# Side-chain edits in a minibinder against an RNase H type-1 domain

The target was an RNase H type-1 domain-containing protein from *Microthlaspi erraticum*, possibly a single domain of it: MDVMESAIAEARTWAAAQTVVERVNLDCSTQLRHVPLGECCQIDGAWKALECRAGLGWYNFDPESGSTLVGSSNLRRGLSPLQTELEALVWAMQSMLVQNKRRMNFQIDCAPLVTMVSKPAEWQAFAILLDEVEKCRRMFQAFSLSHIPRTKNTKADKLARIARDQPHDVYYINSIPPVLLPEPV

The starting design was a 65-residue minibinder: QRLSDEQWDELEFAVYIKMYRYPELLESDDPEGREFRRNVRRYEDYRESGDATEAAYRELLDFFQ

A model of the two together, with the target as the first chain:
Amino acid sequence: MDVMESAIAEARTWAAAQTVVERVNLDCSTQLRHVPLGECCQIDGAWKALECRAGLGWYNFDPESGSTLVGSSNLRRGLSPLQTELEALVWAMQSMLVQNKRRMNFQIDCAPLVTMVSKPAEWQAFAILLDEVEKCRRMFQAFSLSHIPRTKNTKADKLARIARDQPHDVYYINSIPPVLLPEPV
Amino acid sequence: QRLSDEQWDELEFAVYIKMYRYPELLESDDPEGREFRRNVRRYEDYRESGDATEAAYRELLDFFQ
Repeated sequence: MDVMESAIAEARTWAAAQTVVERVNLDCSTQLRHVPLGECCQIDGAWKALECRAGLGWYNFDPESGSTLVGSSNLRRGLSPLQTELEALVWAMQSMLVQNKRRMNFQIDCAPLVTMVSKPAEWQAFAILLDEVEKCRRMFQAFSLSHIPRTKNTKADKLARIARDQPHDVYYINSIPPVLLPEPV
Repeated sequence: QRLSDEQWDELEFAVYIKMYRYPELLESDDPEGREFRRNVRRYEDYRESGDATEAAYRELLDFFQ
């Protein structure tokens, strides 16, 4: 069975649920600074009008174990950068579920995507993908999607851009970043 | 000199919403389509370099609004 086809078919149920407003922001109002609680997955899509491929990237970090996992893949470029960002979100959610990670805080630097996920009925062109997001969301025990600044999303951005720029198909999931990934600054 | 995160978000929103509403501009052969793609390329270049000026930001925002 094609994992992508299965993922797309499952997106429909998520569109009926609220996904952004209920960020699991564990506000520790005690003397502690805001400490990230729970596992996170940063996401980015890389799209250019003149390129043949678009890139998808995600970076997963578990603060309890210190473990990391990265994803980097490409696919045929569509006509919309918003589609690419949404495809990256779907792939990241599917990847986390395949890893049995059912409690996850997803983070993305594309503000239009967060708006689109919060009001899916207004974005008919992406109904199939938004349905898949909803289907995946319901499979999580705890889920959030929040916006982060681009400067805080450099790892996912680099993973997406590296894959986009390859002259061949890329599908990479590993705890070690791909060889061509630039070092973080 | 560098744009703020809020300026980048506002510009990205304008670019992406314009593409959503007028997807044909990415492929049309008329002068409007060519100008649209040229400005998309300018945006893409600035996004990757991070070195957009305030003047470039205003020009692009005005174009994409």

The site on the target included Pro81, Leu82 and Pro112 in helices, along with loops carrying Trp47 to Leu50, Trp123 to Phe126, and Arg150. The binder met it mainly through its first and third helices. Every structure and outcome described here was computed, and none was measured.

## The first helix, facing Pro112 and Trp123

Changing binder Tyr20 to Asn gave a variant that ranked lower than the starting design. The tyrosine had lain against the target's Trp123, Ala125 and Phe126, whereas the variant could not be placed reliably. A short polar side chain probably could not cover this largely aromatic patch.

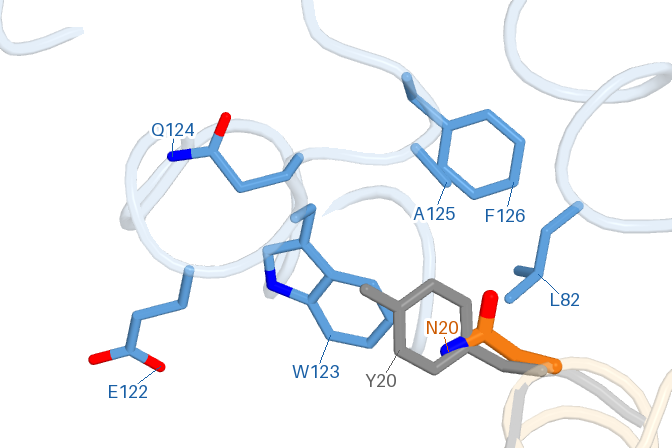
Tyr20 to Asn, overlaid on the earlier pose near target Trp123, Ala125 and Phe126, with the old side chain gray, the new one orange and target residues blue. Here and below, any dashes link polar atoms that lie close in one sampled model; the text follows the consensus of the predictions, so the two can differ.

With binder Phe13 changed to Glu, the modelled interaction became much stronger, and the edit was carried forward. Both side chains rested on target Pro112, but binder Tyr20 gained a hydrogen bond to the backbone of target Ala125. Removing the bulky ring may have let the helix settle more favorably.

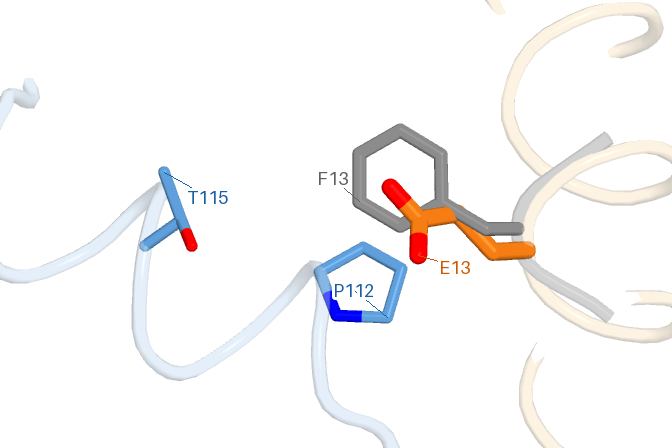
Phe13 to Glu, beside target Pro112 and Thr115.

Binder Ile17 to Gly ranked lower than the best design so far. Position 17 lost its hold on target Trp123, and binder Glu13 left target Pro112, although binder Arg47 gained a salt bridge to target Asp109. Glycine offers no side chain for packing and may also have loosened the helix.

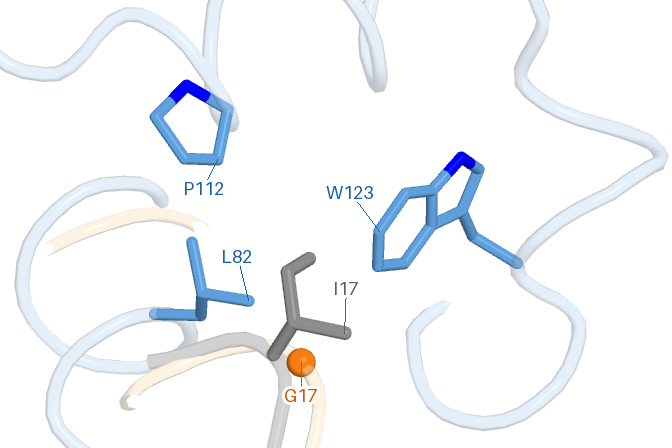
Ile17 to Gly, with target Leu82, Pro112 and Trp123.

Three binder edits together, Tyr20 to Glu, Glu44 to Asp and Arg47 to Ile, weakened the modelled interaction. Glu20 hydrogen-bonded to target Ser80 and touched Leu82 and Phe126, but gave up the tyrosine's packing on Trp123 and Ala125 and its bonds to the Gln124 and Ala125 backbone. The new residues at binder positions 44 and 47 kept their predecessors' packing partners. Position 20 was thus the likeliest cause, though it was not isolated.

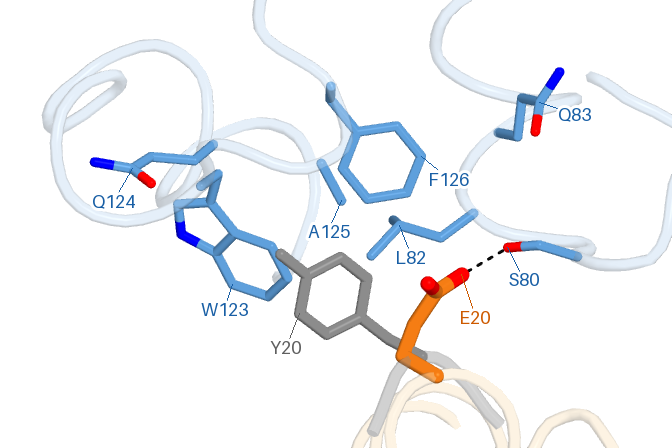
Tyr20 to Glu, among target Ser80, Leu82, Trp123 and Phe126.

## The two helices and the loop around target Ala49

The variant combining binder Asp5 to Ala, Glu13 to Lys and Glu44 to His ranked far lower. No dependable binding arrangement emerged. Previously, Asp5 had only grazed the target, Glu13 had rested on Pro112, and Glu44 had lain against Lys48 while hydrogen-bonding to the Ala49 backbone. Losing two acids and adding a lysine may have suited this arginine-bearing site poorly.

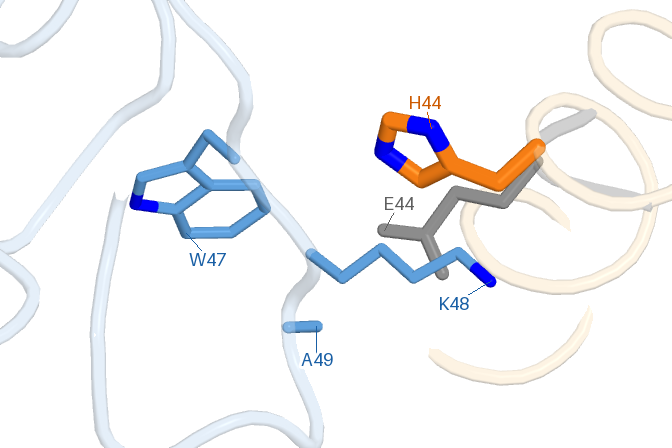
Glu44 to His, overlaid on the earlier pose beside target Trp47, Lys48 and Ala49.

The modelled interaction was also much weaker with binder Asp9 to Ala, Tyr16 to Gly and Glu44 to Gln. Again the binder's position was uncertain. Asp9 had made little contact, and glutamine preserves the shape of Glu44, but Tyr16 had covered target Pro81, Leu82 and Cys110. Removing that ring was plausibly the most damaging of the three edits.

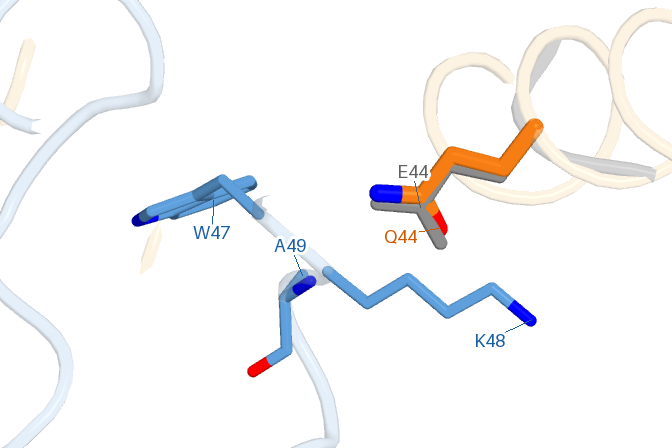
Glu44 to Gln, superposed on the earlier pose with target Trp47, Lys48 and Ala49.

Binder Arg37 to Lys, Arg41 to Glu and Glu44 to Ser jointly strengthened the modelled interaction, and all three were kept. Position 37 remained without a steady partner, position 41 still lay on target Leu50, and Ser44 only brushed the loop that Glu44 had gripped. Elsewhere, binder Trp8 came to rest on target Arg150 and binder Leu26 on target Leu79. These gains may have helped, but no single edit could be credited.

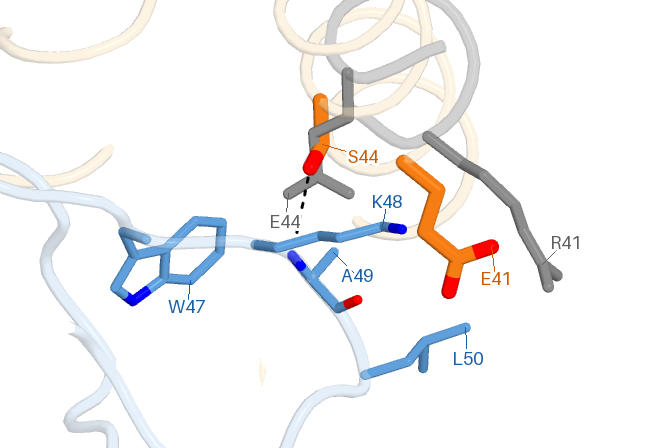
Glu44 to Ser and Arg41 to Glu, along target Trp47, Lys48, Ala49 and Leu50.

## Target Pro112 and the neighboring charged and aromatic groups

Binder Glu13 to Ala ranked higher and became the best design so far. Alanine still reached target Pro112, and binder Ser44 now sat against target Ala49, although binder Ile17 drew back from target Trp123. A methyl group was apparently enough for the nonpolar proline ring, so the earlier gain with glutamate had probably owed more to shedding bulk than to adding charge.

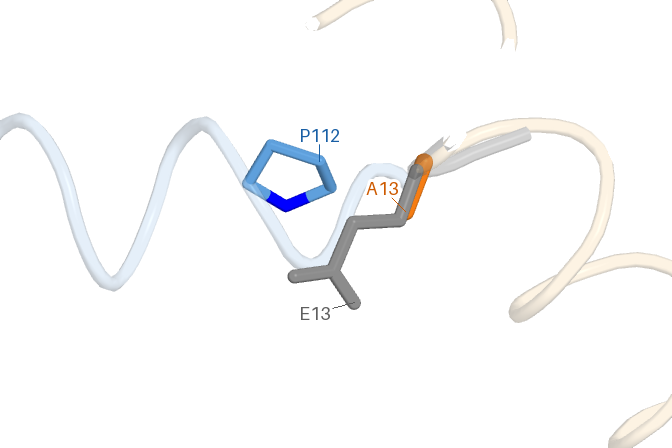
Glu13 to Ala, against target Pro112.

Introducing binder Glu12 to Gln, Glu41 to Asp and Glu48 to Lys made the modelled interaction far weaker. The binder shifted on the target. Gln12 touched Cys110 but lacked the glutamate's salt bridge to Arg150, and Asp41 scarcely reached Ala49 and Leu50. Lys48 put a positive charge where the binder's glutamate had paired with target Arg161 and Arg164. The lost charge pairing probably outweighed any relief from moving Glu12's charge away from target Glu85 and Asp109.

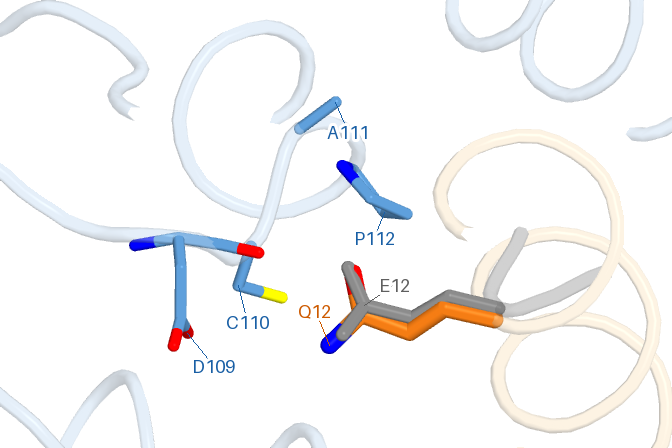
Glu12 to Gln, with the old binder laid onto the new pose near target Asp109, Cys110 and Pro112.

A variant with binder Ala13 to Gly, Tyr16 to Thr and Tyr20 to Trp ranked much lower. It had no reliable placement. The edits altered three neighboring contacts at once, those with target Pro112, with Pro81 and Leu82, and with Trp123 to Phe126. Glycine and threonine offer less surface and favor helices less, while tryptophan lacks the tyrosine hydroxyl, so any of them could have contributed.

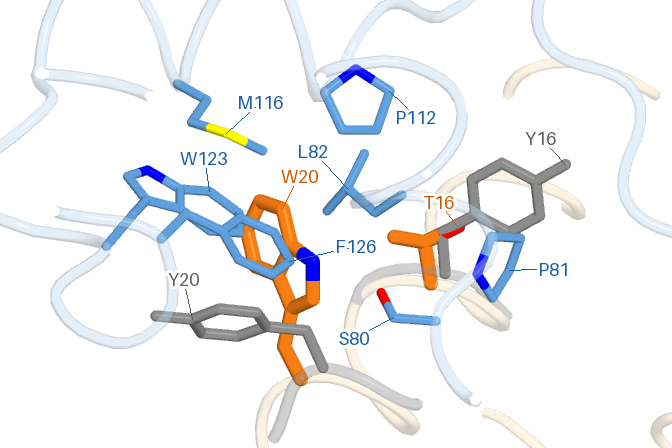
Tyr20 to Trp and Tyr16 to Thr, overlaid on the earlier pose near target Pro81, Leu82, Trp123 and Phe126.

On its own, binder Ala13 to Tyr greatly weakened the modelled interaction. The ring packed on target Pro112, and binder Ile17 regained target Trp123. However, binder Asp9 lost its salt bridge to target Arg150, and binder Ser44 lost its packing and backbone hydrogen bond at target Ala49. As with the original phenylalanine, a large ring here seemed to disturb the seating of the whole binder.

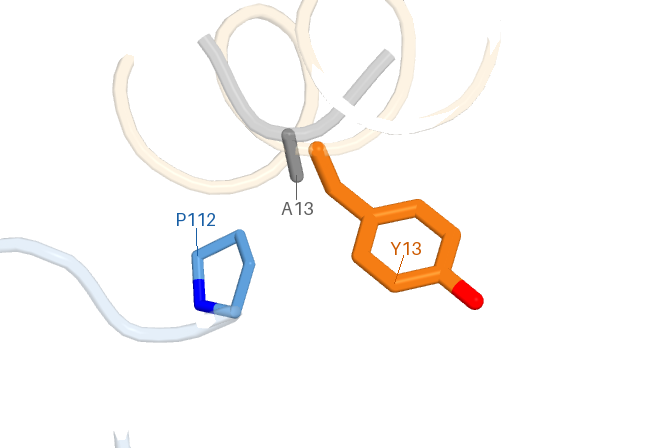
Ala13 to Tyr, next to target Pro112.

Binder Ile17 to Met, Met19 to Ile and Glu48 to Trp together ranked far lower, and the complex could not be modelled with confidence. Ile17 had been marginal, but Met19 had spanned target Trp47 and Pro81, which a shorter, branched isoleucine might fail to do. Tryptophan could not replace the salt bridges from Glu48 to target Arg161 and Arg164. The separate effects remained unresolved.

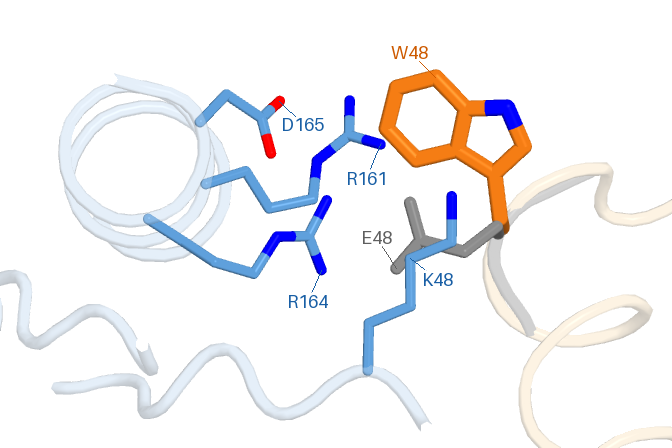
Glu48 to Trp, superposed on the earlier pose beside target Lys48, Arg161 and Arg164.

## Contacts around target Leu79, Phe126 and Trp47

The modelled interaction weakened when binder Leu26 was changed to Lys. Lysine kept the packing on target Leu79 and added a hydrogen bond to its backbone, but brought a positive charge close to target Arg77. Binder Glu27 also lost contact with Leu79. Repulsion may have cost more than the new bond supplied.

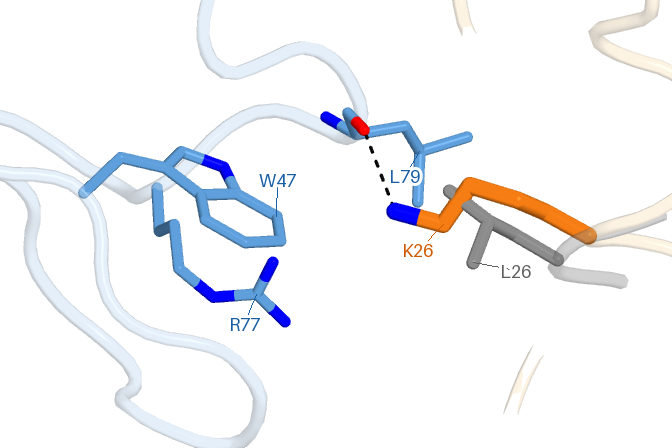
Leu26 to Lys, near target Trp47, Arg77 and Leu79.

Binder Tyr20 to Phe ranked lower as well. The ring still lay on target Trp123, Ala125 and Phe126, but the hydrogen bonds to the Gln124 and Ala125 backbone disappeared. Farther away, binder Asp9 and Glu12 lost their salt bridges to target Arg150. Because only the hydroxyl had been removed, it probably helped hold the helix in register.

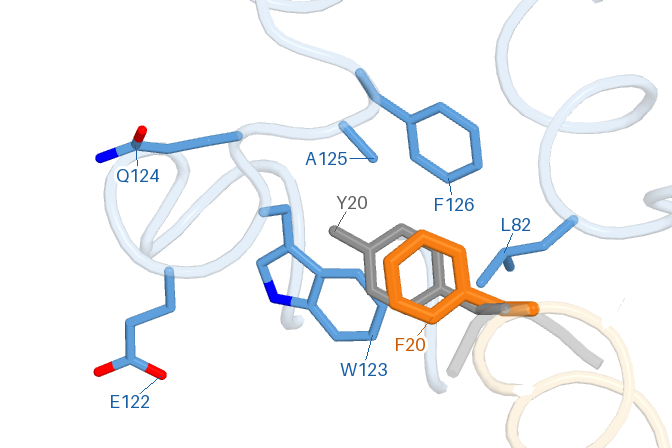
Tyr20 to Phe, with target Trp123, Gln124, Ala125 and Phe126.

With binder Glu27 to Thr, Val40 to Ile and Arg47 to Ala, the ranking was essentially unchanged, and the edits were not kept. Thr27 only skimmed target Leu79, while Ile40 maintained the packing on target Trp47. Alanine gave up the arginine's salt bridges to target Asp44 and Glu85, but also removed a positive charge near target Arg150. These effects may have offset one another.

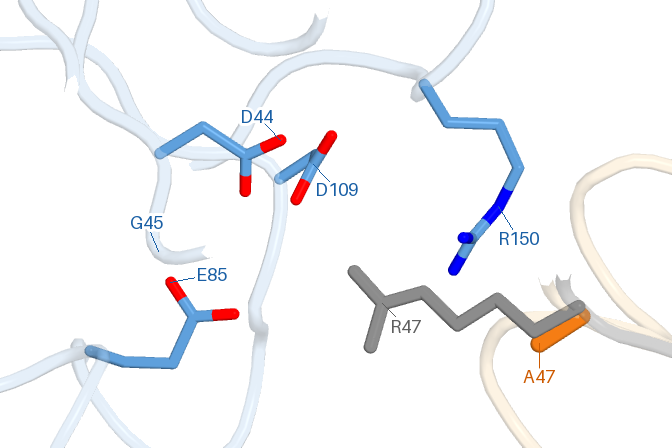
Arg47 to Ala, among target Asp44, Glu85, Asp109 and Arg150.

Changing binder Val40 to Gly gave a weaker modelled interaction. Position 40 no longer touched target Trp47, and binder Leu26 moved from target Leu79 onto that tryptophan. Binder Asp9 and Glu12 lost their bridges to target Arg150, although binder Arg47 made new polar contacts. Since valine and isoleucine had both reached Trp47, a nonpolar side chain seemed useful here.

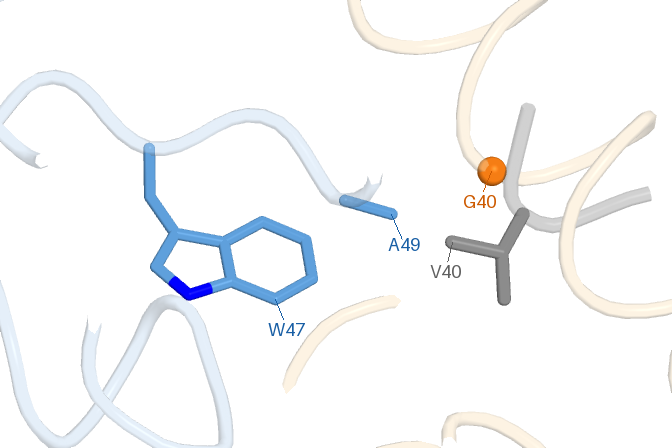
Val40 to Gly, beside target Trp47 and Ala49.

Binder Leu26 to Tyr ranked about level with the best design so far and was not adopted. Tyrosine reached target Trp47 as well as Leu79, the leucine's partner. The contacts did not explain why this broader coverage brought no gain.

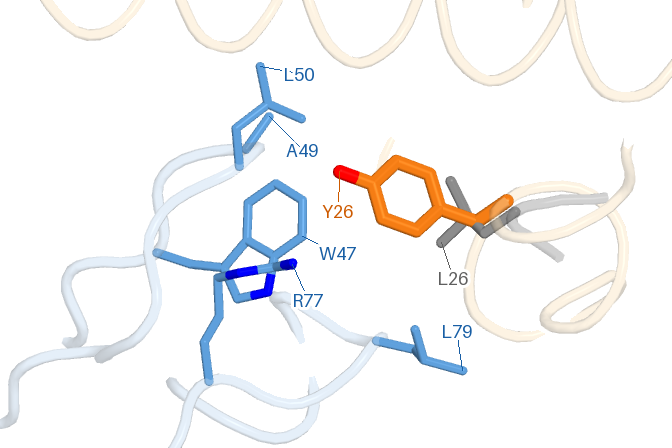
Leu26 to Tyr, near target Trp47, Arg77 and Leu79.

## What the predictions favor at this site

The best design overall carried Phe13 to Ala, Arg37 to Lys, Arg41 to Glu and Glu44 to Ser. It ranked far higher than the start, and its interface was predicted with confidence.

Its sequence was: QRLSDEQWDELEAAVYIKMYRYPELLESDDPEGREFKRNVERYSDYRESGDATEAAYRELLDFFQ

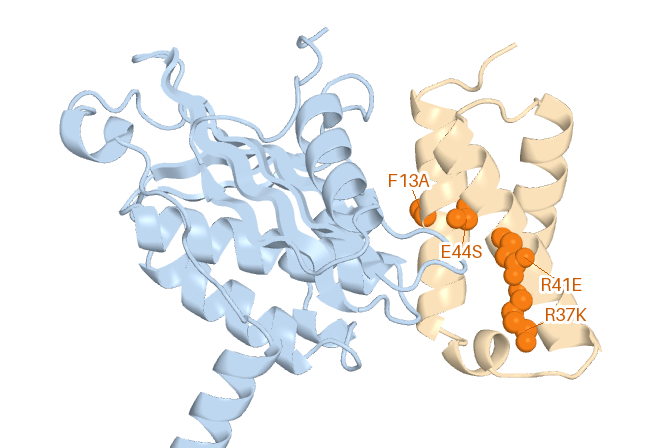
The final complex, with the target pale blue, the binder pale orange and side chains that differ from the start as orange spheres.

The predictions favored an interface carried by the binder's first helix, with a small alanine at position 13 against target Pro112. Position 20 did best as tyrosine, its ring on target Trp123 and Phe126 and its hydroxyl available to the adjacent backbone. Binder Tyr16 and Met19 covered the surface around target Pro81, although both were edited only in combinations.

Around this core, the predictions favored uncharged packing side chains at binder positions 26 and 40, facing target Leu79 and Trp47, and accommodated serine at 44 against the target's Ala49. Acids at binder positions 9 and 12 paired with target Arg150, and one at 48 with Arg161 and Arg164, though none was tested alone. The features to avoid were an aromatic ring at position 13, glycine at 17 or 40, loss of the Tyr20 hydroxyl, and positive charge at position 26 or, less certainly, at 48.